Ranking antibody Fv variants against Synechocystis PurS

The surface this Fv covered on PurS, a subunit of Synechocystis phosphoribosylformylglycinamidine synthase, ran from a partly acidic helix across the neighbouring beta strands to a loop. Every structure and binding effect described here was computed, and none was measured.

Target sequence: MADSPVRPSMSHSYHCRIYVTLRPSVLDPAGTAVQSGLQQLGYDGVSQVRIGKYIELTLEAPDEATASQQLDTMCDQLLANTVIENYCFEITALEGAVTP

Starting Fv: VH: EVQLVESGGGLVQPGGSLRLSCAASGFSFYLDTMNWVRQAPGKGLEWVGEIKTKARGYTTHYAESVKGRFTISRDDSKNSLYLQMNSLKTEDTAVYYCARELNPHVRTLPPSERDGPWGQGTTVTVSS VL: DIVMTQTPLSLSVTPGQPASISCKSSQSLEWMPGIYLLNWVLQKPGQSPQRLIYEASNRASGVPDRFSGSGSGTDFTLKISRVEAEDVGVYYCMQYLDLMTFGQGTKLEIK

The predicted pose of the binder on its target:
Amino acid sequence: MADSPVRPSMSHSYHCRIYVTLRPSVLDPAGTAVQSGLQQLGYDGVSQVRIGKYIELTLEAPDEATASQQLDTMCDQLLANTVIENYCFEITALEGAVTP
Amino acid sequence: EVQLVESGGGLVQPGGSLRLSCAASGFSFYLDTMNWVRQAPGKGLEWVGEIKTKARGYTTHYAESVKGRFTISRDDSKNSLYLQMNSLKTEDTAVYYCARELNPHVRTLPPSERDGPWGQGTTVTVSS
Amino acid sequence: DIVMTQTPLSLSVTPGQPASISCKSSQSLEWMPGIYLLNWVLQKPGQSPQRLIYEASNRASGVPDRFSGSGSGTDFTLKISRVEAEDVGVYYCMQYLDLMTFGQGTKLEIK
């Protein structure tokens, strides 16, 4: 097993789960409306309702760290409005799964 | 294993300059904001400054006590963090540490990359 | 700047007894729901700092389970269920929500 002079790059598929929420200091009118609705239904102990976004996508990358860097950039540039939102994400490799 | 190794400290006269380096290994250095932290003899930990990732434009911020005199840079291809210190004062005498700021956006880091070690530090002594 | 205030600044504990250190921040450290950007760091005599707890409540790799972190918002606590001789040193809380700032430190000694 001598190292070959050129190795083909490997690309793997990653399932990405992205959670986007308003920053804690940002008002959430949709959350306030939901809170009011729940209290009208008798759930008087409910407070601080916050509504966010959940995004799923598949990303091709050579490894998990590269996928994480690309996803972080994609969130910063498009998937989240970073002026008013925070985000985090989970990445799961799709290749190398247990054979059926 | 995550490792951070600081170097470049030494004895320097007031008004002098010194450049510190931090070599990182065992984690994806380019994902994390990096910080310099110092500790004067007998004192607590004091933040010096930060440099953000490429995704954040490599922006830097500094403690007021060092602003205009210190410059932080990084080279992601070499997993290296740098601190250029100019116009040094006796109050800059300290052990200098590089410190990893684990990227909170990434929730599924490998266990080996979740460690947040501190290096051994490098000593800077500014005296006449 | 977010100011971090630790109490007590000094603590003397008989081996085997519990210890508790409080850390208060000048503003909430919540970054996302349930995620607080607060670490606890121990500096043993003559050593560099080491991370004990990250994100308020998660033990770092290799940290004994007698250490636990708790709290939310602006109030955080580090507990040591049974103090051992190797636990001596200075404990710092630090936040990294906005820049990075440290508490004053709590020196733990064995009585």

Numbering is sequential along each chain. Binder residues are labelled heavy or light, and unlabelled residues belong to the target. Initially, CDR-H1 and CDR-H2 faced the helix, CDR-H3 lay along the strand around F89, and CDR-L1 covered the patch around T21 and N86. Each mutant was built on and compared with the template, meaning the best design up to that point.

Mutant 1 combined heavy S28W with light W31Q, and computed binding went down sharply. The new heavy-chain tryptophan rested on A65, which serine had only grazed. Light Q31 kept the backbone hydrogen bond to N86 and added a bond to the Y87 backbone, but gave up the ring's packing against N86 and C88. That lost packing was a plausible cause, although the two mutations were not separated.

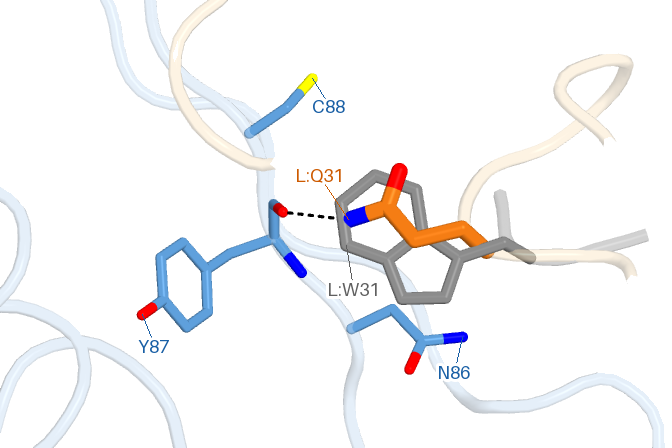
Light W31Q beside N86, Y87 and C88, with the old side chain in gray, the new one in orange and target residues in blue. Each close-up shows one of several predicted models, with close polar atoms joined by dashes; a bond that most other predictions lack is treated as absent in the text.

Mutant 2, with heavy L31H, A55Y and R107W, was predicted to bind far worse. In the template, heavy L31 lay against S68 and Q69, heavy A55 sat near T73 and D76, and heavy R107 ran along C88 and F89. Three new rings may have crowded these sites, but the complex could not be modelled reliably enough to tell.

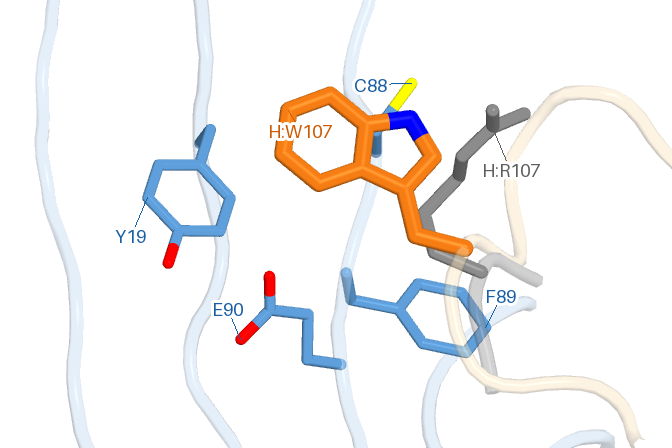
Heavy R107W with Y19, C88, F89 and E90.

Mutant 3 carried heavy H105Y, V106M and T108V, and the modelled interface deteriorated badly. The original CDR-H3 residues had held the strand: heavy H105 hydrogen-bonded to the backbones of Y87 and F89, heavy V106 touched F89 and the helix at S68, and heavy T108 bonded to the I91 backbone. No trustworthy binding geometry emerged, so the new contacts were unknown.

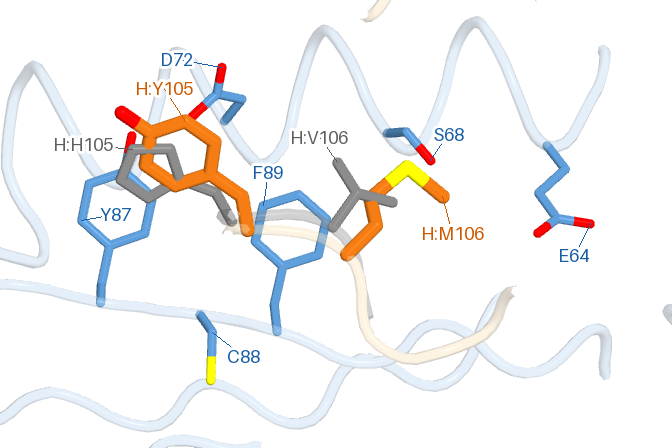
Heavy H105Y and V106M with S68, D72, Y87 and F89.

With heavy S28W, light E30Q and light M32L, mutant 4 was far inferior by the score. Heavy W28 again leaned on A65, light Q30 still met P24, and light L32 kept methionine's partners T21, N86, Y87 and C88. These direct contacts did not explain the drop. Elsewhere, light P33 left T21 and both heavy L31 and heavy V106 left S68, suggesting a shift in how the Fv sat.

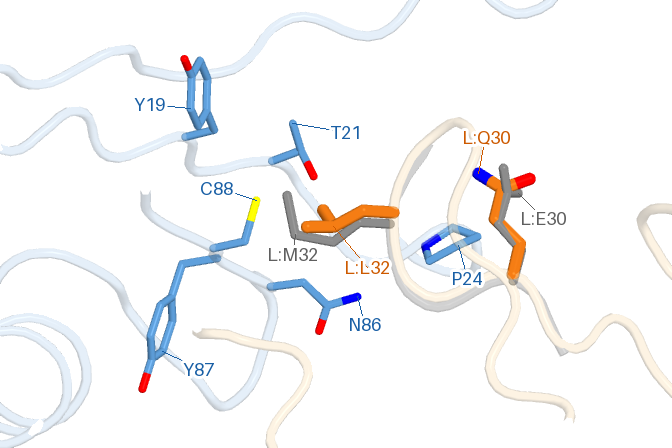
Light M32L and E30Q with T21, P24, N86, Y87 and C88.

Heavy R56N and N103F made up mutant 5, whose modelled interaction got much weaker. Both original residues had engaged D72, heavy R56 through a salt bridge and heavy N103 through a hydrogen bond, and the arginine also bonded to Y87. The mutant's placement was uncertain, but a short neutral amide and a nonpolar ring probably left this carboxylate without good partners.

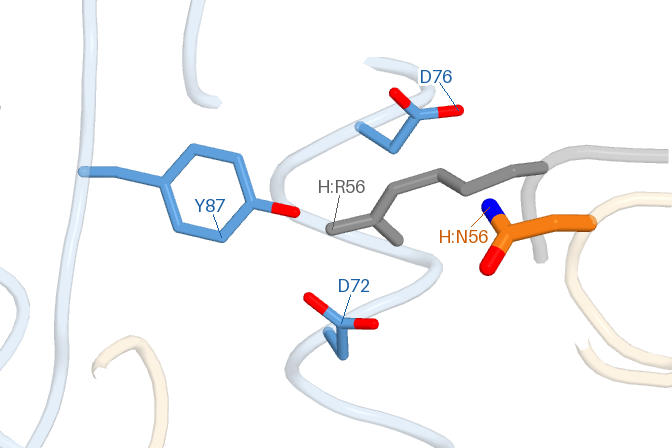
Heavy R56N with D72, D76 and Y87.

Mutant 6 had heavy R107M alone and was predicted to bind much worse. Methionine preserved the main-chain pairing with F89 and the packing on C88 and F89, and even reached Y19, although other residues lost contact with S68 and T21. Arginine's positive charge may have suited this acidic neighbourhood, which includes E90, but it had shown no salt bridge to confirm that.

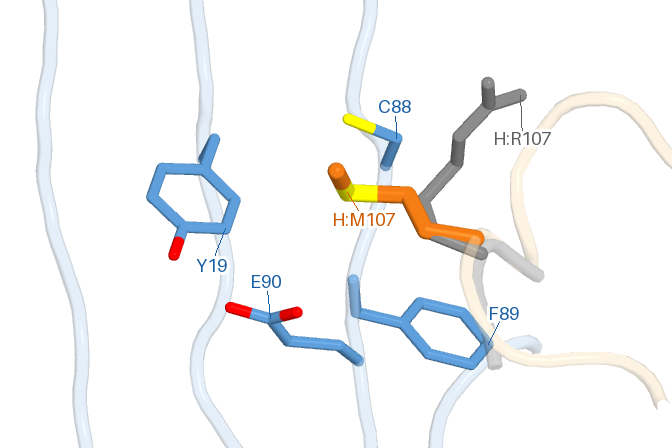
Heavy R107M with Y19, C88, F89 and E90.

Mutant 7 introduced heavy T108E, and computed binding fell steeply. The hydrogen bond to the I91 backbone disappeared, and the new carboxylate sat close to that of E90. Repulsion between the like charges was the likely problem, and a new salt bridge from heavy R56 to D76 did not make up for it.

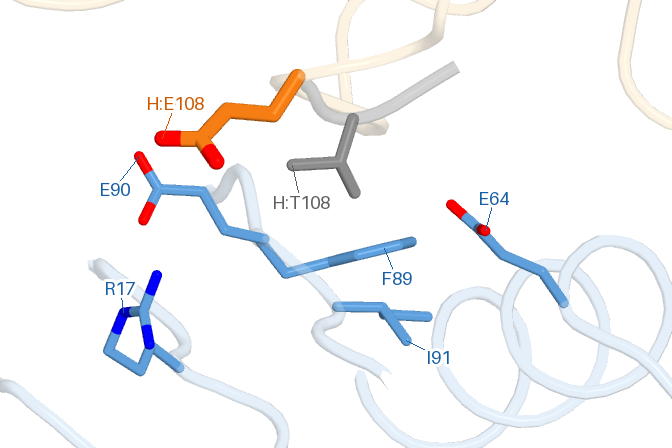
Heavy T108E with R17, E64, E90 and I91.

Mutant 8 paired heavy A55T with heavy T108N, and the modelled interface improved. Where alanine had hardly reached the helix, heavy T55 fitted against D72, T73 and D76 and hydrogen-bonded to T73. Heavy N108 retained threonine's contacts with E90 and the I91 backbone. The new contacts were on the helix, where a small hydroxyl-bearing side chain suits the polar surface, but neither mutation was tested alone. Both were carried into the new template.

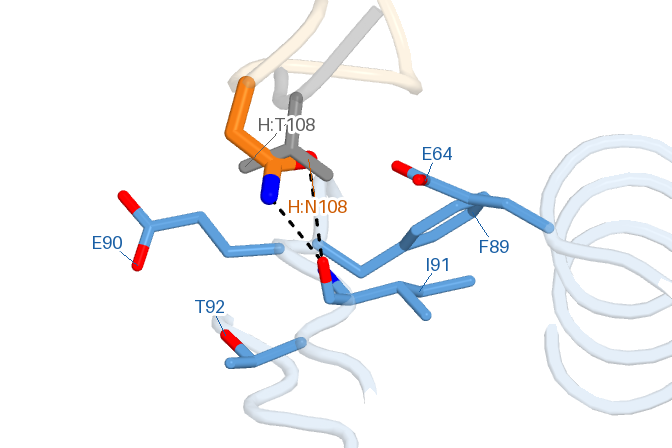
Heavy T108N with E64, E90, I91 and T92.

In mutant 9, light W31S made the modelled interaction much weaker. The backbone hydrogen bond to N86 survived, since it does not require a particular side chain, but serine could not cover N86 and C88 as the indole had. Together with the glutamine in mutant 1, this suggested that a polar side chain was a poor substitute for a ring here.

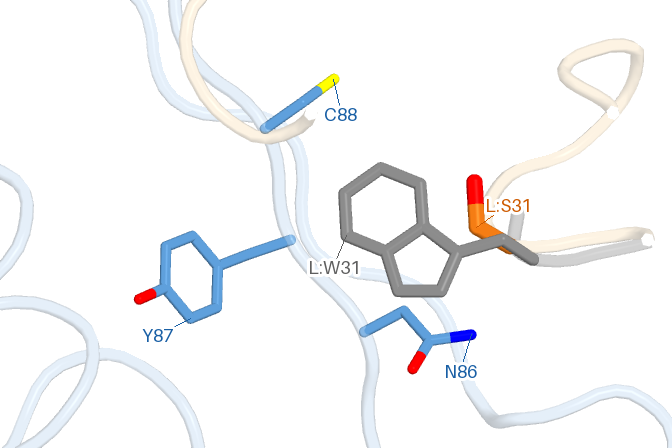
Light W31S with N86, Y87 and C88.

Heavy P104K, in mutant 10, left computed binding about the same. Proline had only brushed C88, and lysine did little more at Y87 and C88, as expected of a side chain contributing little to the interface. The bond from heavy N103 to D72 was among the contacts lost, with no clear net cost. The template kept its proline.

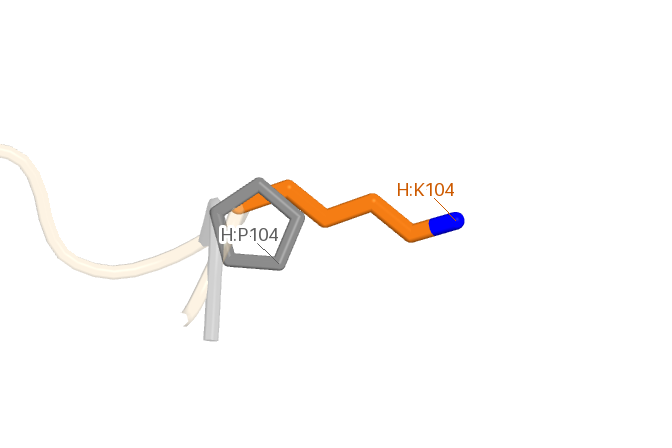
Heavy P104K, with no target residue near enough to be drawn.

Mutant 11 brought together heavy Y30S, heavy N108L and light M32I, and its modelled interface deteriorated greatly. Heavy S30 barely reached Q69, whereas tyrosine had covered A65 and Q69 and bonded to the T66 backbone. Heavy L108 stayed against E90 but lost the bond to I91. Light I32, shorter and more branched than methionine, held only N86 and let go of T21, Y87 and C88. Any of these losses could have contributed.

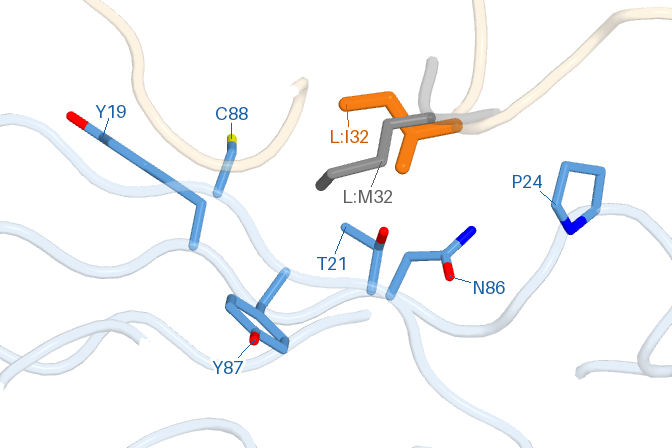
Light M32I with T21, N86, Y87 and C88.

Mutant 12, carrying heavy V106I and N108A, was roughly level with the template by the score. Heavy I106 touched both S68 and F89, where this template's valine touched only F89. Heavy A108 kept E90 but lost the bond to the I91 backbone. Either that bond mattered little or the extra packing offset its loss. Neither mutation was retained from this mutant.

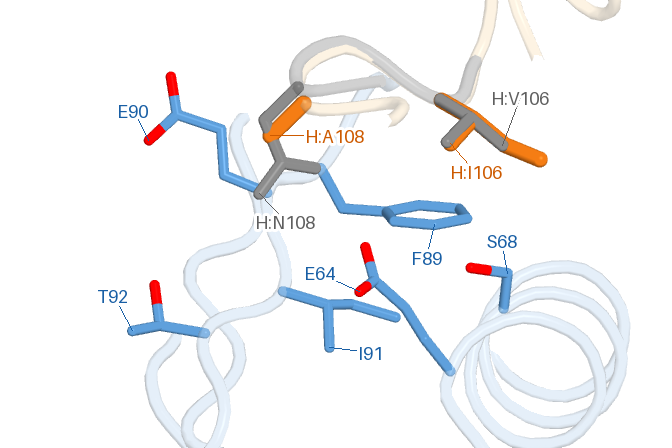
Heavy N108A and V106I with S68, F89, E90 and I91.

With heavy T55Y and light M32R in mutant 13, computed binding dropped a long way. The prediction gave no dependable arrangement of the complex. Tyrosine may have been too large for threonine's place against D72, T73 and D76, while arginine would have put a charge where methionine nestled among T21, N86, Y87 and C88.

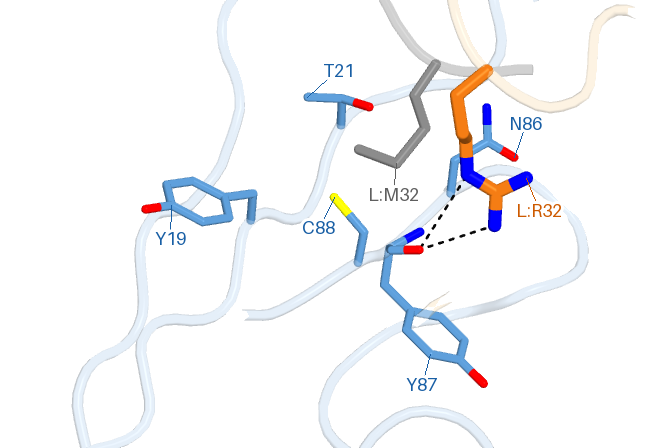
Light M32R with Y19, T21, N86, Y87 and C88.

Mutant 14 had light W31F alone and was predicted to bind slightly better. Phenylalanine kept the backbone bond and packing at N86, though it no longer touched C88. Meanwhile heavy H105 settled against F89 and heavy N108 gained a hydrogen bond to E64. Set beside serine and glutamine, this implied that an aromatic ring mattered more than the C88 contact itself. Light F31 joined the template.

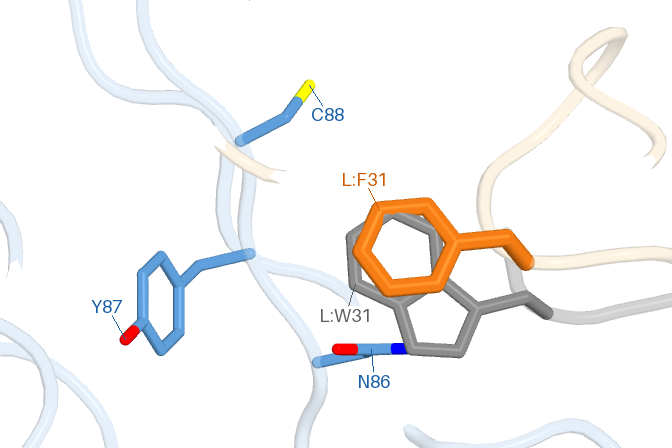
Light W31F with N86, Y87 and C88.

Mutant 15 carried heavy Y30T, and the modelled interaction was essentially unchanged. Threonine exchanged the ring's packing on A65 and Q69, and its bond to the T66 backbone, for a hydrogen bond to Q69. This part of the helix apparently accepted either kind of contact. The template stayed as it was.

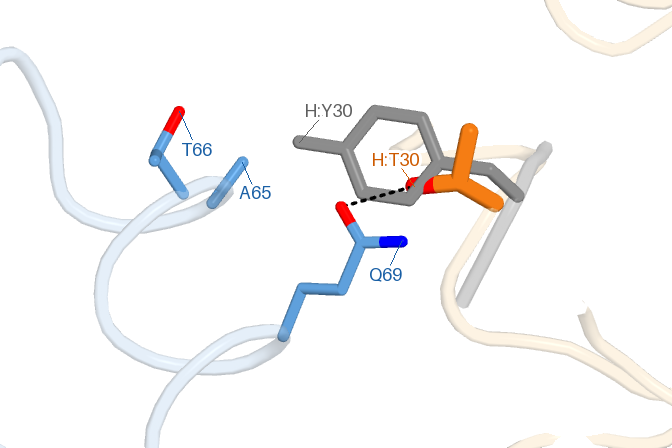
Heavy Y30T with A65, T66 and Q69.

Heavy T55L and N108V made mutant 16 markedly inferior by the score. Leucine, lacking a hydroxyl for T73, left the polar patch of D72, T73 and D76 and lay against Q69 instead. Valine made no stable contact where asparagine had engaged E64, E90 and I91, and heavy R56 lost its bond to Y87. Hydrophobic replacements seemed poorly matched to these polar sites, although their separate costs were unknown.

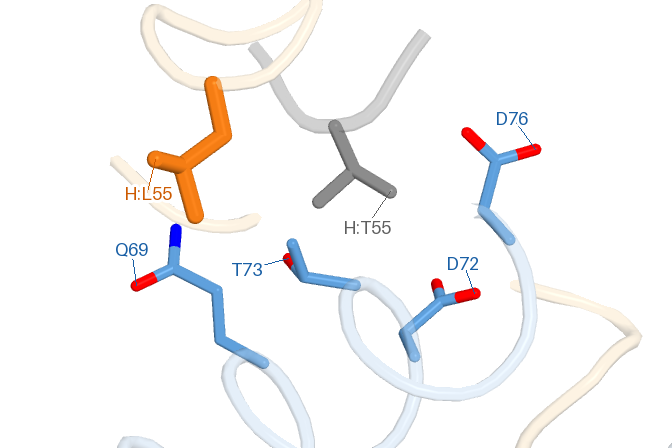
Heavy T55L with Q69, D72, T73 and D76.

Mutant 17 combined heavy Y30F, V106I and D115E, and computed binding went up slightly. Heavy F30 still covered A65 and Q69 without the bond to T66, heavy I106 met S68 and F89 as valine had in this template, and heavy position 115 had no lasting target contact before or after. Heavy N108 lost its bond to E64, and light F31 its packing on N86. The contacts did not account for the small gain. All three mutations entered the template.

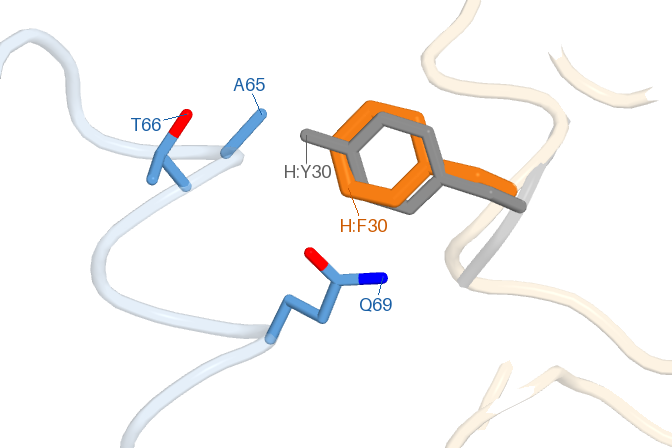
Heavy Y30F with A65, T66 and Q69.

Mutant 18, with heavy S28T, heavy K52R and light M100W, was predicted to bind worse. Heavy T28 only skimmed A65, like serine, and the other two positions made no consistent target contact in either form. However, D76 lost both its packing with heavy T55 and its salt bridge with heavy R56, so an indirect disturbance of CDR-H2 was possible. These mutations were dropped.

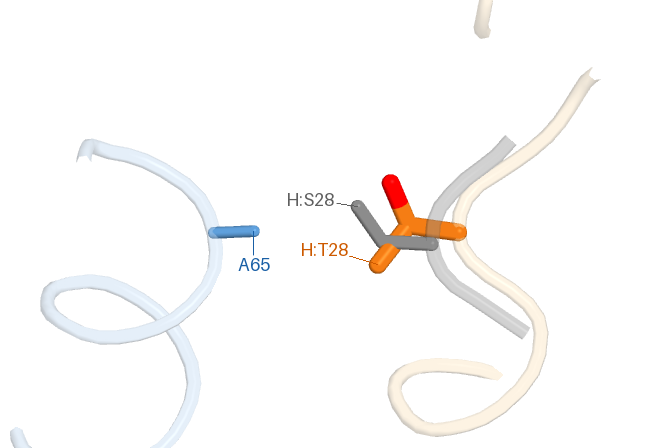
Heavy S28T with A65.

The best design overall was mutant 17, which was predicted to bind far better than the starting Fv. It carried heavy Y30F, A55T, V106I, T108N and D115E, together with light W31F.

Its sequence: VH: EVQLVESGGGLVQPGGSLRLSCAASGFSFFLDTMNWVRQAPGKGLEWVGEIKTKTRGYTTHYAESVKGRFTISRDDSKNSLYLQMNSLKTEDTAVYYCARELNPHIRNLPPSEREGPWGQGTTVTVSS VL: DIVMTQTPLSLSVTPGQPASISCKSSQSLEFMPGIYLLNWVLQKPGQSPQRLIYEASNRASGVPDRFSGSGSGTDFTLKISRVEAEDVGVYYCMQYLDLMTFGQGTKLEIK

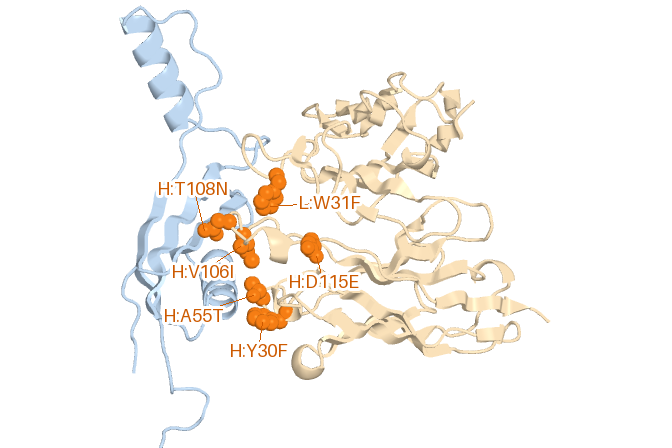
The whole final complex, with the target in pale blue, the binder in pale orange and the side chains that differ from the start as orange spheres.

On the helix, the predictions favored polar partners for D72, T73 and D76: a small hydrogen-bonding threonine at heavy 55, an arginine at heavy 56 bridging both aspartates, and heavy N103 beside D72. Around A65 and Q69, heavy L31 supplied packing, while heavy 30 accepted an aromatic ring or threonine. Along the strands, they favored heavy H105 and R107 pairing with the F89 backbone, valine or isoleucine between them, and a small neutral residue such as asparagine at heavy 108. The light chain fared best with an aromatic residue at 31, phenylalanine by a small margin, and a flexible methionine at 32 spanning T21 to C88.

The clearest things to avoid, from single mutations, were an acid at heavy 108 beside E90, methionine in place of heavy R107, and serine in place of the ring at light 31. Less certainly, because these came in combination, the predictions also disfavored bulky residues at heavy 55, valine or leucine at heavy 108, the tested replacements of light M32, and removing heavy R56 and N103 together.